The binder covered a largely helical surface on its target, a helix-turn-helix domain-containing protein. That surface combined aromatic and aliphatic side chains with acidic ones and with short loops whose backbone was open to hydrogen bonding. The binder was a nanobody, with three variable loops (CDR1, CDR2 and CDR3) on a supporting framework. All structures and binding outcomes described here were estimated by computation, and none was measured.

Target sequence: MNRRTMTVTEAAEYLGVCKDTIYTMVRTDEIPHFRLRRRIFFSQETIDAWIKQQENLLMDETEAM

Starting nanobody: QVQLQESGGGLVQAGGSLRLSCAASGRSLFGFILGWFRQAPGKEREFVAAILFPKKPSKYVDSVKGRFTISRDNSKNTVYLEMNSLKPEDTAVYYCGARQPTPNGSLRADGIDYWGQGTQVTVSS

In silico complex, binder last:
Amino acid sequence: MNRRTMTVTEAAEYLGVCKDTIYTMVRTDEIPHFRLRRRIFFSQETIDAWIKQQENLLMDETEAM
Amino acid sequence: QVQLQESGGGLVQAGGSLRLSCAASGRSLFGFILGWFRQAPGKEREFVAAILFPKKPSKYVDSVKGRFTISRDNSKNTVYLEMNSLKPEDTAVYYCGARQPTPNGSLRADGIDYWGQGTQVTVSS
């Protein structure tokens, strides 16, 4: 798996969404991210794993307690 | 506040195709996980497919892999399910659902935030 660190611009391109969507998700704490000196970054490995987990959660909704 | 409306269902012969749409109103669902579910008579609602980001892989239940394709168009606030090679066992009411993601991947028993009203798909032999 890639261990690339991404900026907001790179994450938007990688995920196929506009930058405003990424900023909104960070603001609402809906996407894994980290900050270095007020700048927002994303781990590609963390993002890829998180996407699979989130999609699996929908699969589990019909079996959840 | 948010309303989801499915469309595109109907009667089709086995081997045929249908395209379902789910349009959202009231707010943008750009950051939501979107999914399709179905419920056949006498059965529990089951997961069909899910998508979070257009450029990343989607999730499918095994019985529809290779036949169904989920996609989303954020400019239209709409999610689609293209169903090909339909079989009688695909007969069900199809629902779209939307859930806000969590950064830590928490599982919630009541995690679907919005449901549609459903559209009937009937596949005759």

Residues are numbered sequentially along each chain, without an antibody numbering scheme. Each trial was made from the best design so far and compared with it, beginning with the starting nanobody.

Trial 1 changed the binder's Phe53 to Trp and Lys55 to Arg in CDR2, and Pro103 to Gly in CDR3. The predicted effect on binding was strongly negative. Phe53 had nestled among the target's Leu15, Val17, Met25, Trp50 and Ile51, Lys55 had hydrogen-bonded to the backbone of target Glu13 and Leu15, and Pro103 had rested against the target stretch from Asp29 to Pro32. The variant could not be placed reliably on the target, so its contacts were unknown, and no single mutation could be blamed.

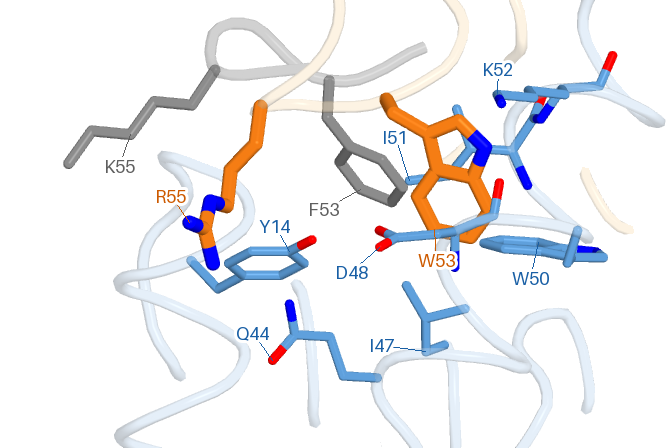
Phe53 to Trp and Lys55 to Arg, overlaid on the earlier pose near target Tyr14, Trp50 and Ile51, with old side chains gray, new ones orange and target residues blue. Here and below, any dashes link polar atoms that lie close in one sampled model; some don't hold up in repeat predictions, and the text doesn't count them.

Trial 2 changed Arg99 to Ser in CDR3. The variant was predicted to perform far worse than the best design so far. Arginine had lain against the target's Leu58 and formed a salt bridge with its Glu61. Serine is short and uncharged, so it probably could do neither job, although no dependable model of the complex emerged to confirm this.

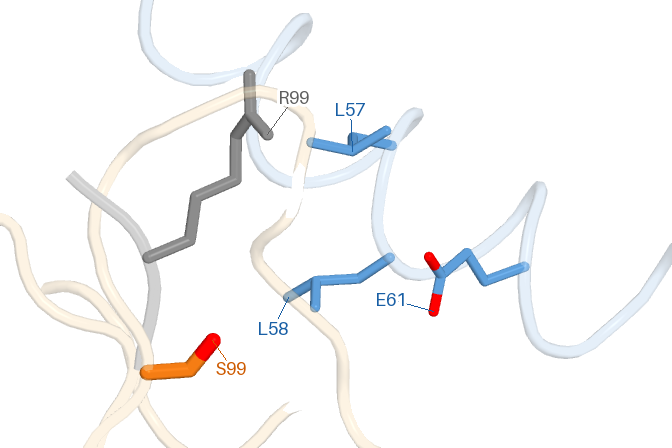
Arg99 to Ser, beside target Leu57, Leu58 and Glu61.

Trial 3 changed Arg99 to Gly. This was a large predicted loss for binding, again with no trustworthy pose. Glycine offers no side chain to the target's Leu58 or Glu61. Together with the serine result, this suggested that the position needed arginine's reach, its charge or both.

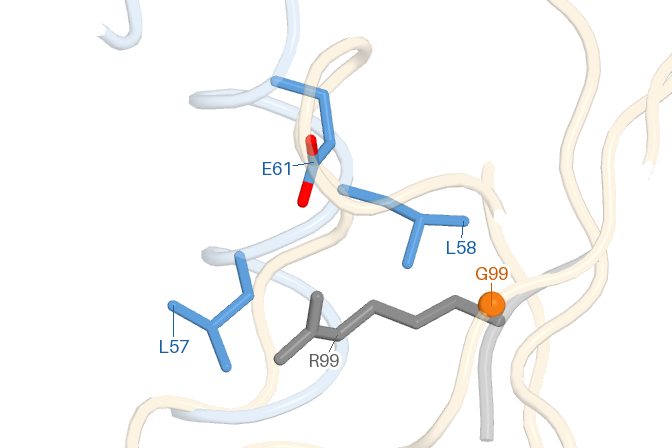
Arg99 to Gly, overlaid on the earlier pose near target Leu57, Leu58 and Glu61.

Trial 4 changed Leu34 to Asp in CDR1, with Ser58 to Glu and Lys59 to Tyr in CDR2. With these in place, the binder was expected to bind much more weakly. Leu34 had only grazed the target's Leu58, and Ser58 its Glu55, while Lys59 had contacted target Glu55 and Met59 and hydrogen-bonded to Asn56. The variant's placement was uncertain. Adding acids and removing a lysine near an acidic helix may have caused repulsion, but the mutations were not separated.

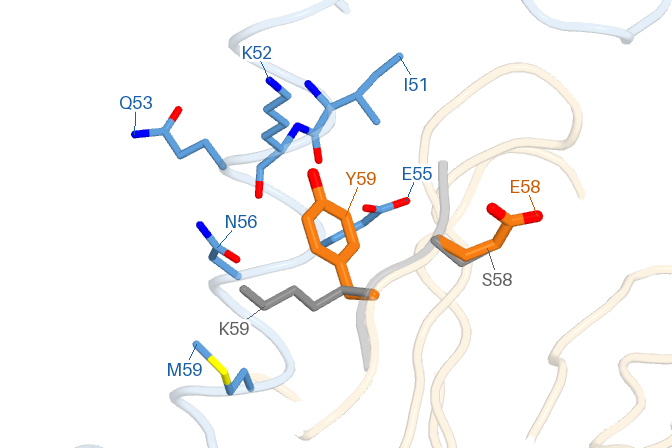
Lys59 to Tyr and Ser58 to Glu, overlaid on the earlier pose near target Glu55, Asn56 and Met59.

Trial 5 changed Lys55 to Leu, Pro101 to Tyr and Gly111 to Ala. The computed effect on binding was sharply negative, and no convincing pose was found. Leucine lacks the amino group that lysine could offer the backbone of target Glu13. In CDR3, Pro101 had sat against the target's Glu30, Trp50 and Gln54, where tyrosine might have been too bulky, and Gly111 had brushed its Glu61. Any of these changes could have contributed.

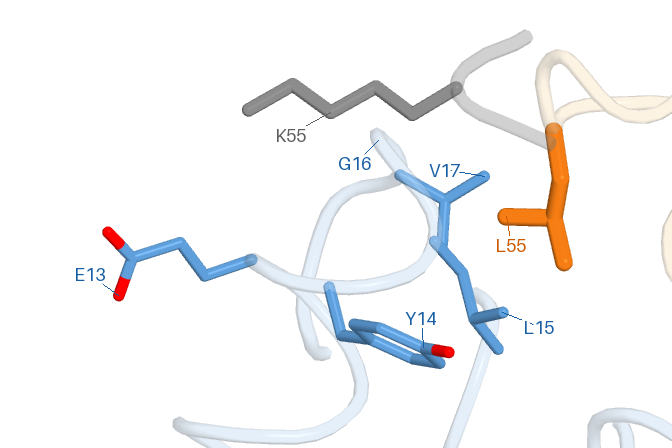
Lys55 to Leu, overlaid on the earlier pose near target Glu13, Tyr14, Leu15 and Gly16.

Trial 6 changed Arg108 to Leu in CDR3. The variant was predicted to perform on par with the best design so far, and it was not carried forward. Arginine had made only glancing contact with the target's Glu61, and leucine made no consistent contact. Elsewhere, the binder's Pro103 lost its contact with target Ile31. Unlike Arg99, this arginine had formed no salt bridge, which may explain why it was dispensable.

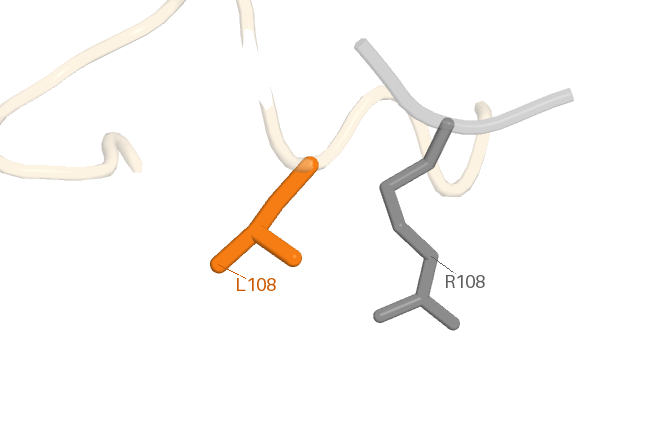
Arg108 to Leu, with the old binder overlaid on the new pose and no target residue near enough to draw.

Trial 7 changed Ile33 to Tyr in CDR1. This was a heavy loss for modelled binding. Isoleucine had fitted against the target's Gln54 and Leu58 on the face of a helix. The variant had no reliable pose, but a long aromatic side chain could plausibly have crowded a space suited to a compact, branched one.

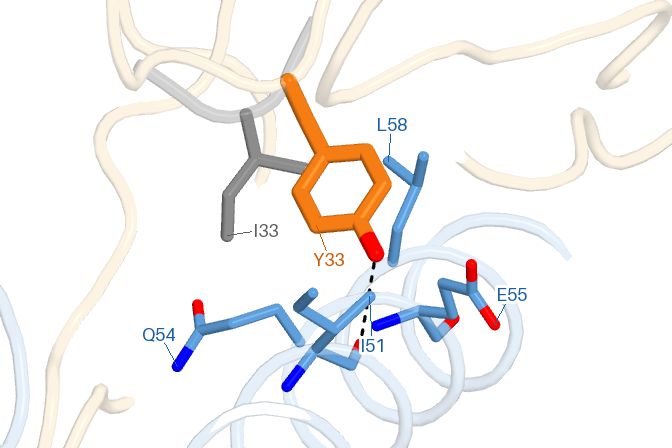
Ile33 to Tyr, beside target Ile51, Gln54, Glu55 and Leu58.

Trial 8 changed Phe53 to Trp alone. With tryptophan there, the binder was predicted to bind far less well and could not be positioned with confidence. Phenylalanine had occupied the hydrophobic patch around the target's Leu15, Met25, Trp50 and Ile51. Tryptophan is also hydrophobic, so its larger ring system or its polar NH was the likely difficulty. This mutation could have accounted for trial 1 by itself.

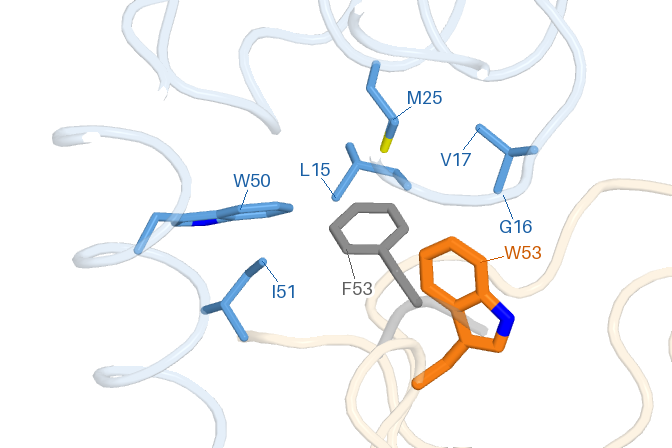
Phe53 to Trp, among target Leu15, Val17, Met25, Trp50 and Ile51.

Trial 9 combined Phe53 to Trp, Lys55 to Thr and Gly111 to Thr. The estimated effect on binding was strongly negative, with no dependable pose. Threonine at 55 was probably too short to reach the backbone of target Glu13 as lysine had, and threonine at 111 added bulk near target Glu61. Since Trp53 had been damaging alone, the trial said little about either threonine.

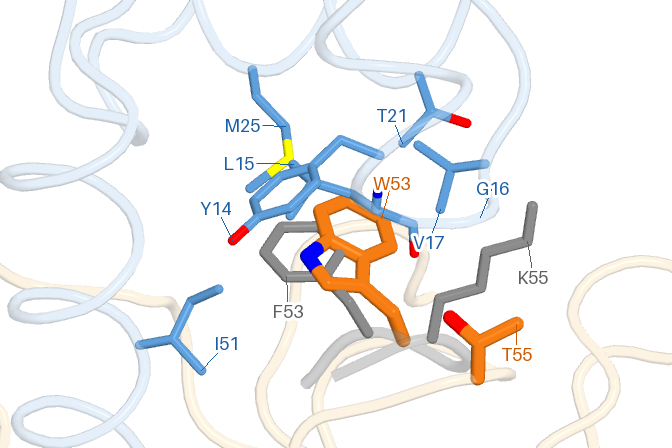
Phe53 to Trp and Lys55 to Thr, overlaid on the earlier pose near target Tyr14, Leu15, Val17 and Met25.

Trial 10 changed Leu34 to Pro. In the prediction, the variant performed far worse than the best design so far and had no well-defined placement. Leucine's faint contact with the target's Leu58 did not explain so large a drop. Proline restricts the backbone and removes its NH, so it may have distorted the end of CDR1, including the neighboring Ile33.

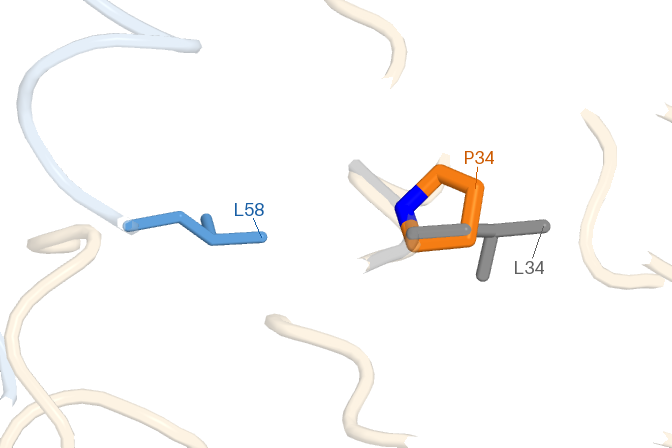
Leu34 to Pro, overlaid on the earlier pose near target Leu58.

Trial 11 changed Pro54 to Gly and Ser58 to Thr in CDR2, and Asp110 to Asn in CDR3. The set was a large predicted loss for binding. Pro54 had leaned on the target's Gly16, Ser58 had skimmed its Glu55, and Asp110 had made no lasting contact. No credible pose resulted. Glycine might have loosened the turn between the binder's Phe53 and Lys55, though its effect was not isolated.

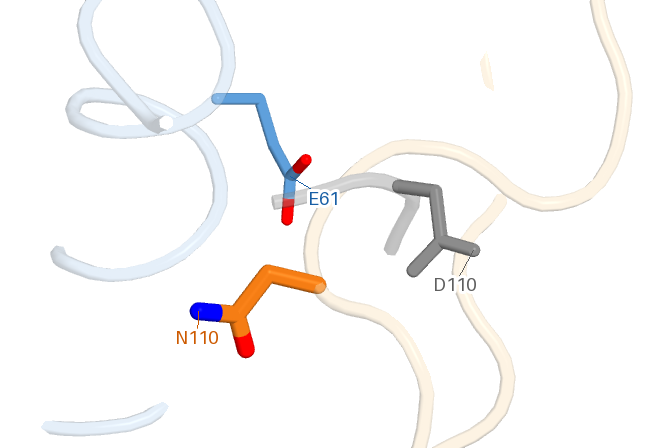
Asp110 to Asn, overlaid on the earlier pose near target Glu61.

Trial 12 changed Pro57 to Phe in CDR2. With this mutation, the binder was expected to bind much more poorly, and its position was unresolved. Proline had scarcely reached the target's Glu55, so direct contacts offered little explanation. Its rigid ring may have helped shape the loop, or phenylalanine may have been too large to fit.

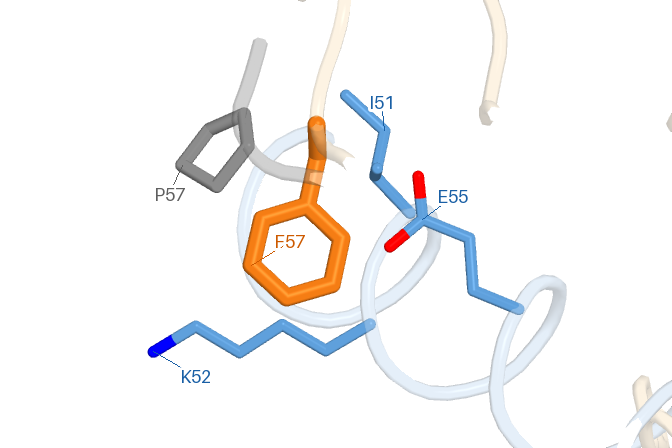
Pro57 to Phe, overlaid on the earlier pose near target Ile51, Lys52 and Glu55.

Trial 13 changed Lys55 to Ile, Leu107 to Phe and Ile112 to Asn. The modelled effect on binding was severely negative, leaving no reliable pose. Isoleucine could not supply lysine's side-chain hydrogen bond to target Glu13. In CDR3, Leu107 and Ile112 had lain against the target's Leu57 and Leu58, respectively. A larger ring and a polar amide might have suited those leucines poorly, but the causes could not be untangled.

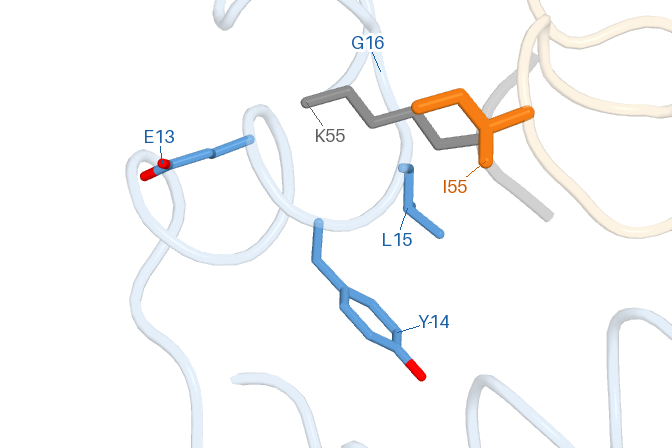
Lys55 to Ile, overlaid on the earlier pose near target Glu13, Tyr14, Leu15 and Gly16.

Trial 14 changed the binder's Ile51 to Val in CDR2. The variant was computed to perform far worse than the best design so far, with no secure placement. Isoleucine had been only marginally in contact with the target's Glu55, so the contacts did not account for the result. Removing one carbon may have disturbed the packing that supported the loop.

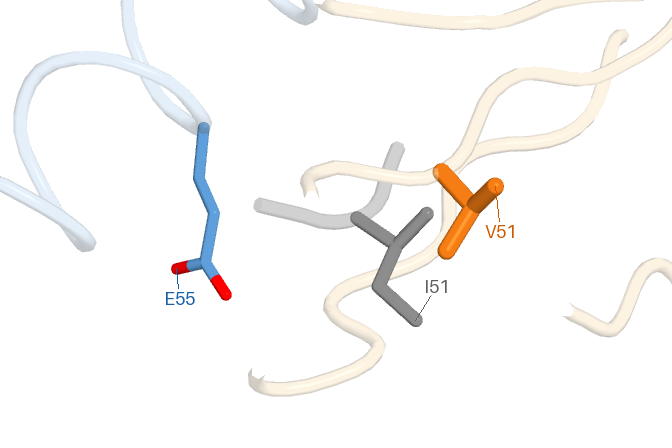
Binder Ile51 to Val, beside target Glu55.

Trial 15 changed Gly111 to Thr alone. This was a major predicted loss for binding, and the pose was again uncertain. Glycine had only brushed the target's Glu61. It can adopt backbone angles that other residues resist and takes up little room, so either property could have mattered. That reading also fitted the earlier variants carrying alanine or threonine here.

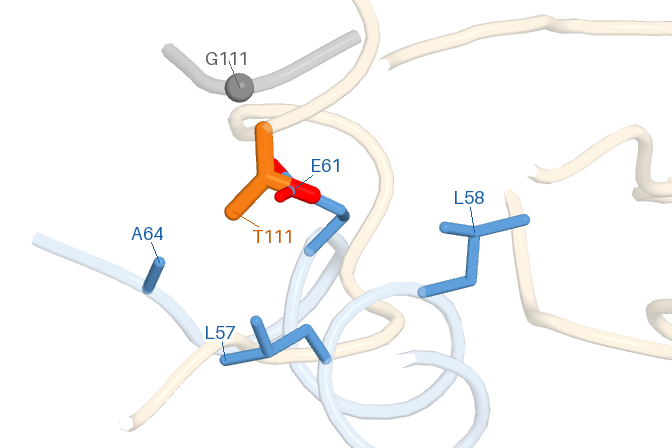
Gly111 to Thr, overlaid on the earlier pose near target Leu57, Leu58, Glu61 and Ala64.

Trial 16 changed Pro103 to Ala. With alanine in place, the binder was predicted to bind better, and this became the best design so far. Alanine kept proline's contacts with the target's Asp29, Glu30, Ile31 and Pro32 and added a backbone-to-backbone hydrogen bond with Asp29. Alanine has the backbone NH that proline lacks, a likely source of the gain. The glycine in trial 1 had one too, but came with the damaging Trp53.

Elsewhere, the backbone of the binder's Gly105 gained a hydrogen bond to target Gln53. The binder's Ala50 lost contact with target Glu55, and its Thr102 lost a hydrogen bond to target Gln54.

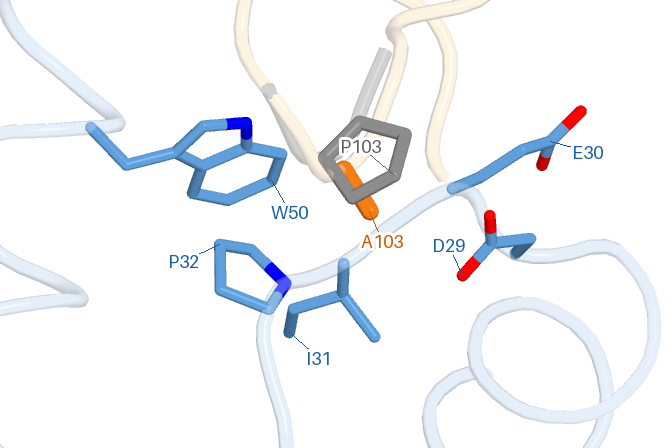
Pro103 to Ala, beside target Asp29, Glu30, Ile31 and Pro32.

Trial 17 added Lys55 to Arg, Thr102 to Ser and Asp110 to Glu to the Ala103 design. The predicted effect on binding was strongly negative, and no trustworthy pose was obtained. Lys55 had hydrogen-bonded to the target's Glu13 and Leu15, the backbone of Thr102 had bonded to its Trp50 and Gln54, and Asp110 had grazed its Glu61. Every replacement was chemically conservative, so size and geometry probably mattered, though at which position remained unclear.

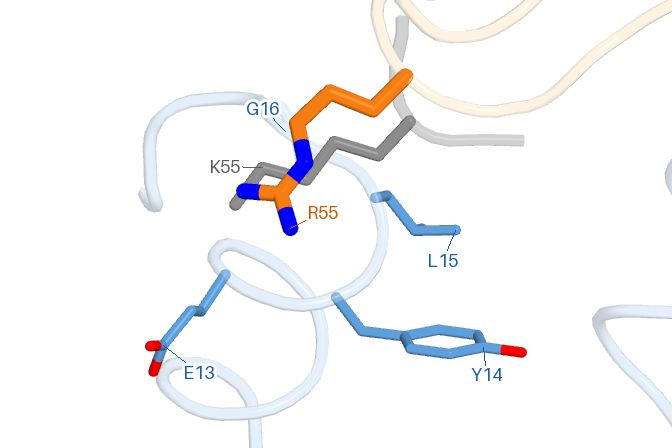
Lys55 to Arg, overlaid on the earlier pose near target Glu13, Tyr14, Leu15 and Gly16.

Trial 18 changed Leu34 to Phe, Pro101 to Thr and Asp113 to Tyr, also in the Ala103 design. The variant was predicted to perform better than the best design so far and replaced it. Phe34, like leucine, only grazed the target's Leu58. Thr101 kept proline's contacts with target Trp50 and Gln54, and traded packing against Glu30 for a hydrogen bond to that residue's backbone. Asp113 had made no stable contact, whereas Tyr113 lay against target Glu61 and hydrogen-bonded to it. Replacing an acid with a hydrogen-bond donor made chemical sense there, but no mutation could be credited individually.

The binder's Ile33 also gained contact with target Glu55, and its Leu52 with target Gln54, while its Phe47, Ala50 and Ile112 lost their packing against target Leu58.

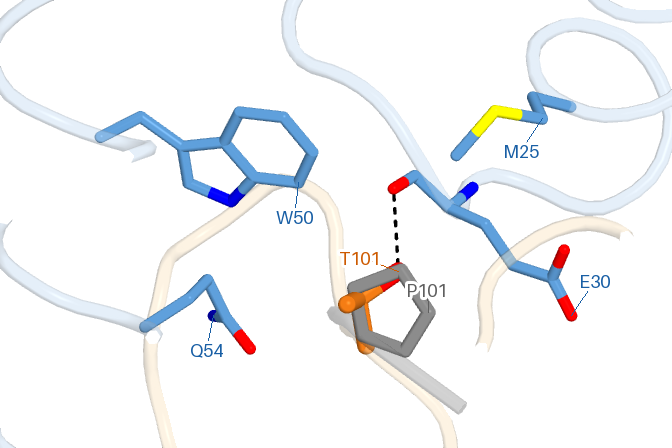
Pro101 to Thr, beside target Met25, Glu30, Trp50 and Gln54.

The best design overall carried Leu34 to Phe, Pro101 to Thr, Pro103 to Ala and Asp113 to Tyr. It was predicted to bind far better than the starting nanobody, with moderate confidence in its modelled interface.

Final nanobody: QVQLQESGGGLVQAGGSLRLSCAASGRSLFGFIFGWFRQAPGKEREFVAAILFPKKPSKYVDSVKGRFTISRDNSKNTVYLEMNSLKPEDTAVYYCGARQTTANGSLRADGIYYWGQGTQVTVSS

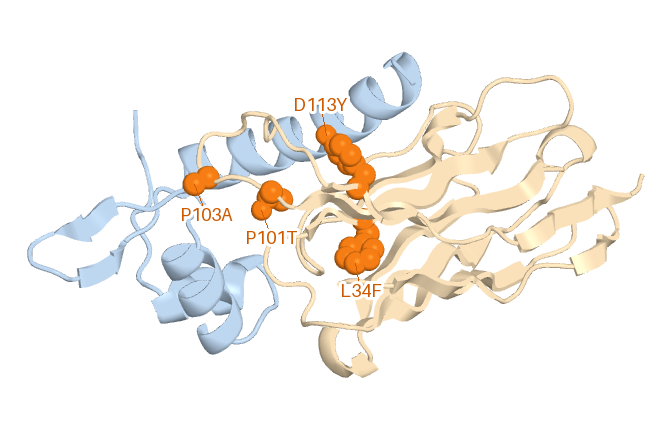
The whole final complex, with the target pale blue, the binder pale orange and side chains that differ from the start shown as orange spheres.

For this target, the predictions favored closely fitted hydrophobic side chains. The binder's Phe53 filled the patch around target Leu15, Met25, Trp50 and Ile51, while its Ile33 and framework Phe37 covered target Leu58. They also favored basic residues and hydrogen-bond donors facing the acids: binder Arg99 and Tyr113 met target Glu61, Lys55 met target Glu13, and Lys56 met target Asp48. The case for the lysines rested mainly on contacts, since neither was changed alone. At the target's Asp29 and Glu30, the models favored small residues that could hydrogen-bond to backbone, most clearly Ala103 and, less certainly, Thr101.

The predictions argued against larger aromatics at binder positions 33 and 53, a short or absent side chain at 99, and proline at 34. They also favored keeping the binder's Ile51, Pro57 and Gly111, which hardly met the target but may have held the loops in shape.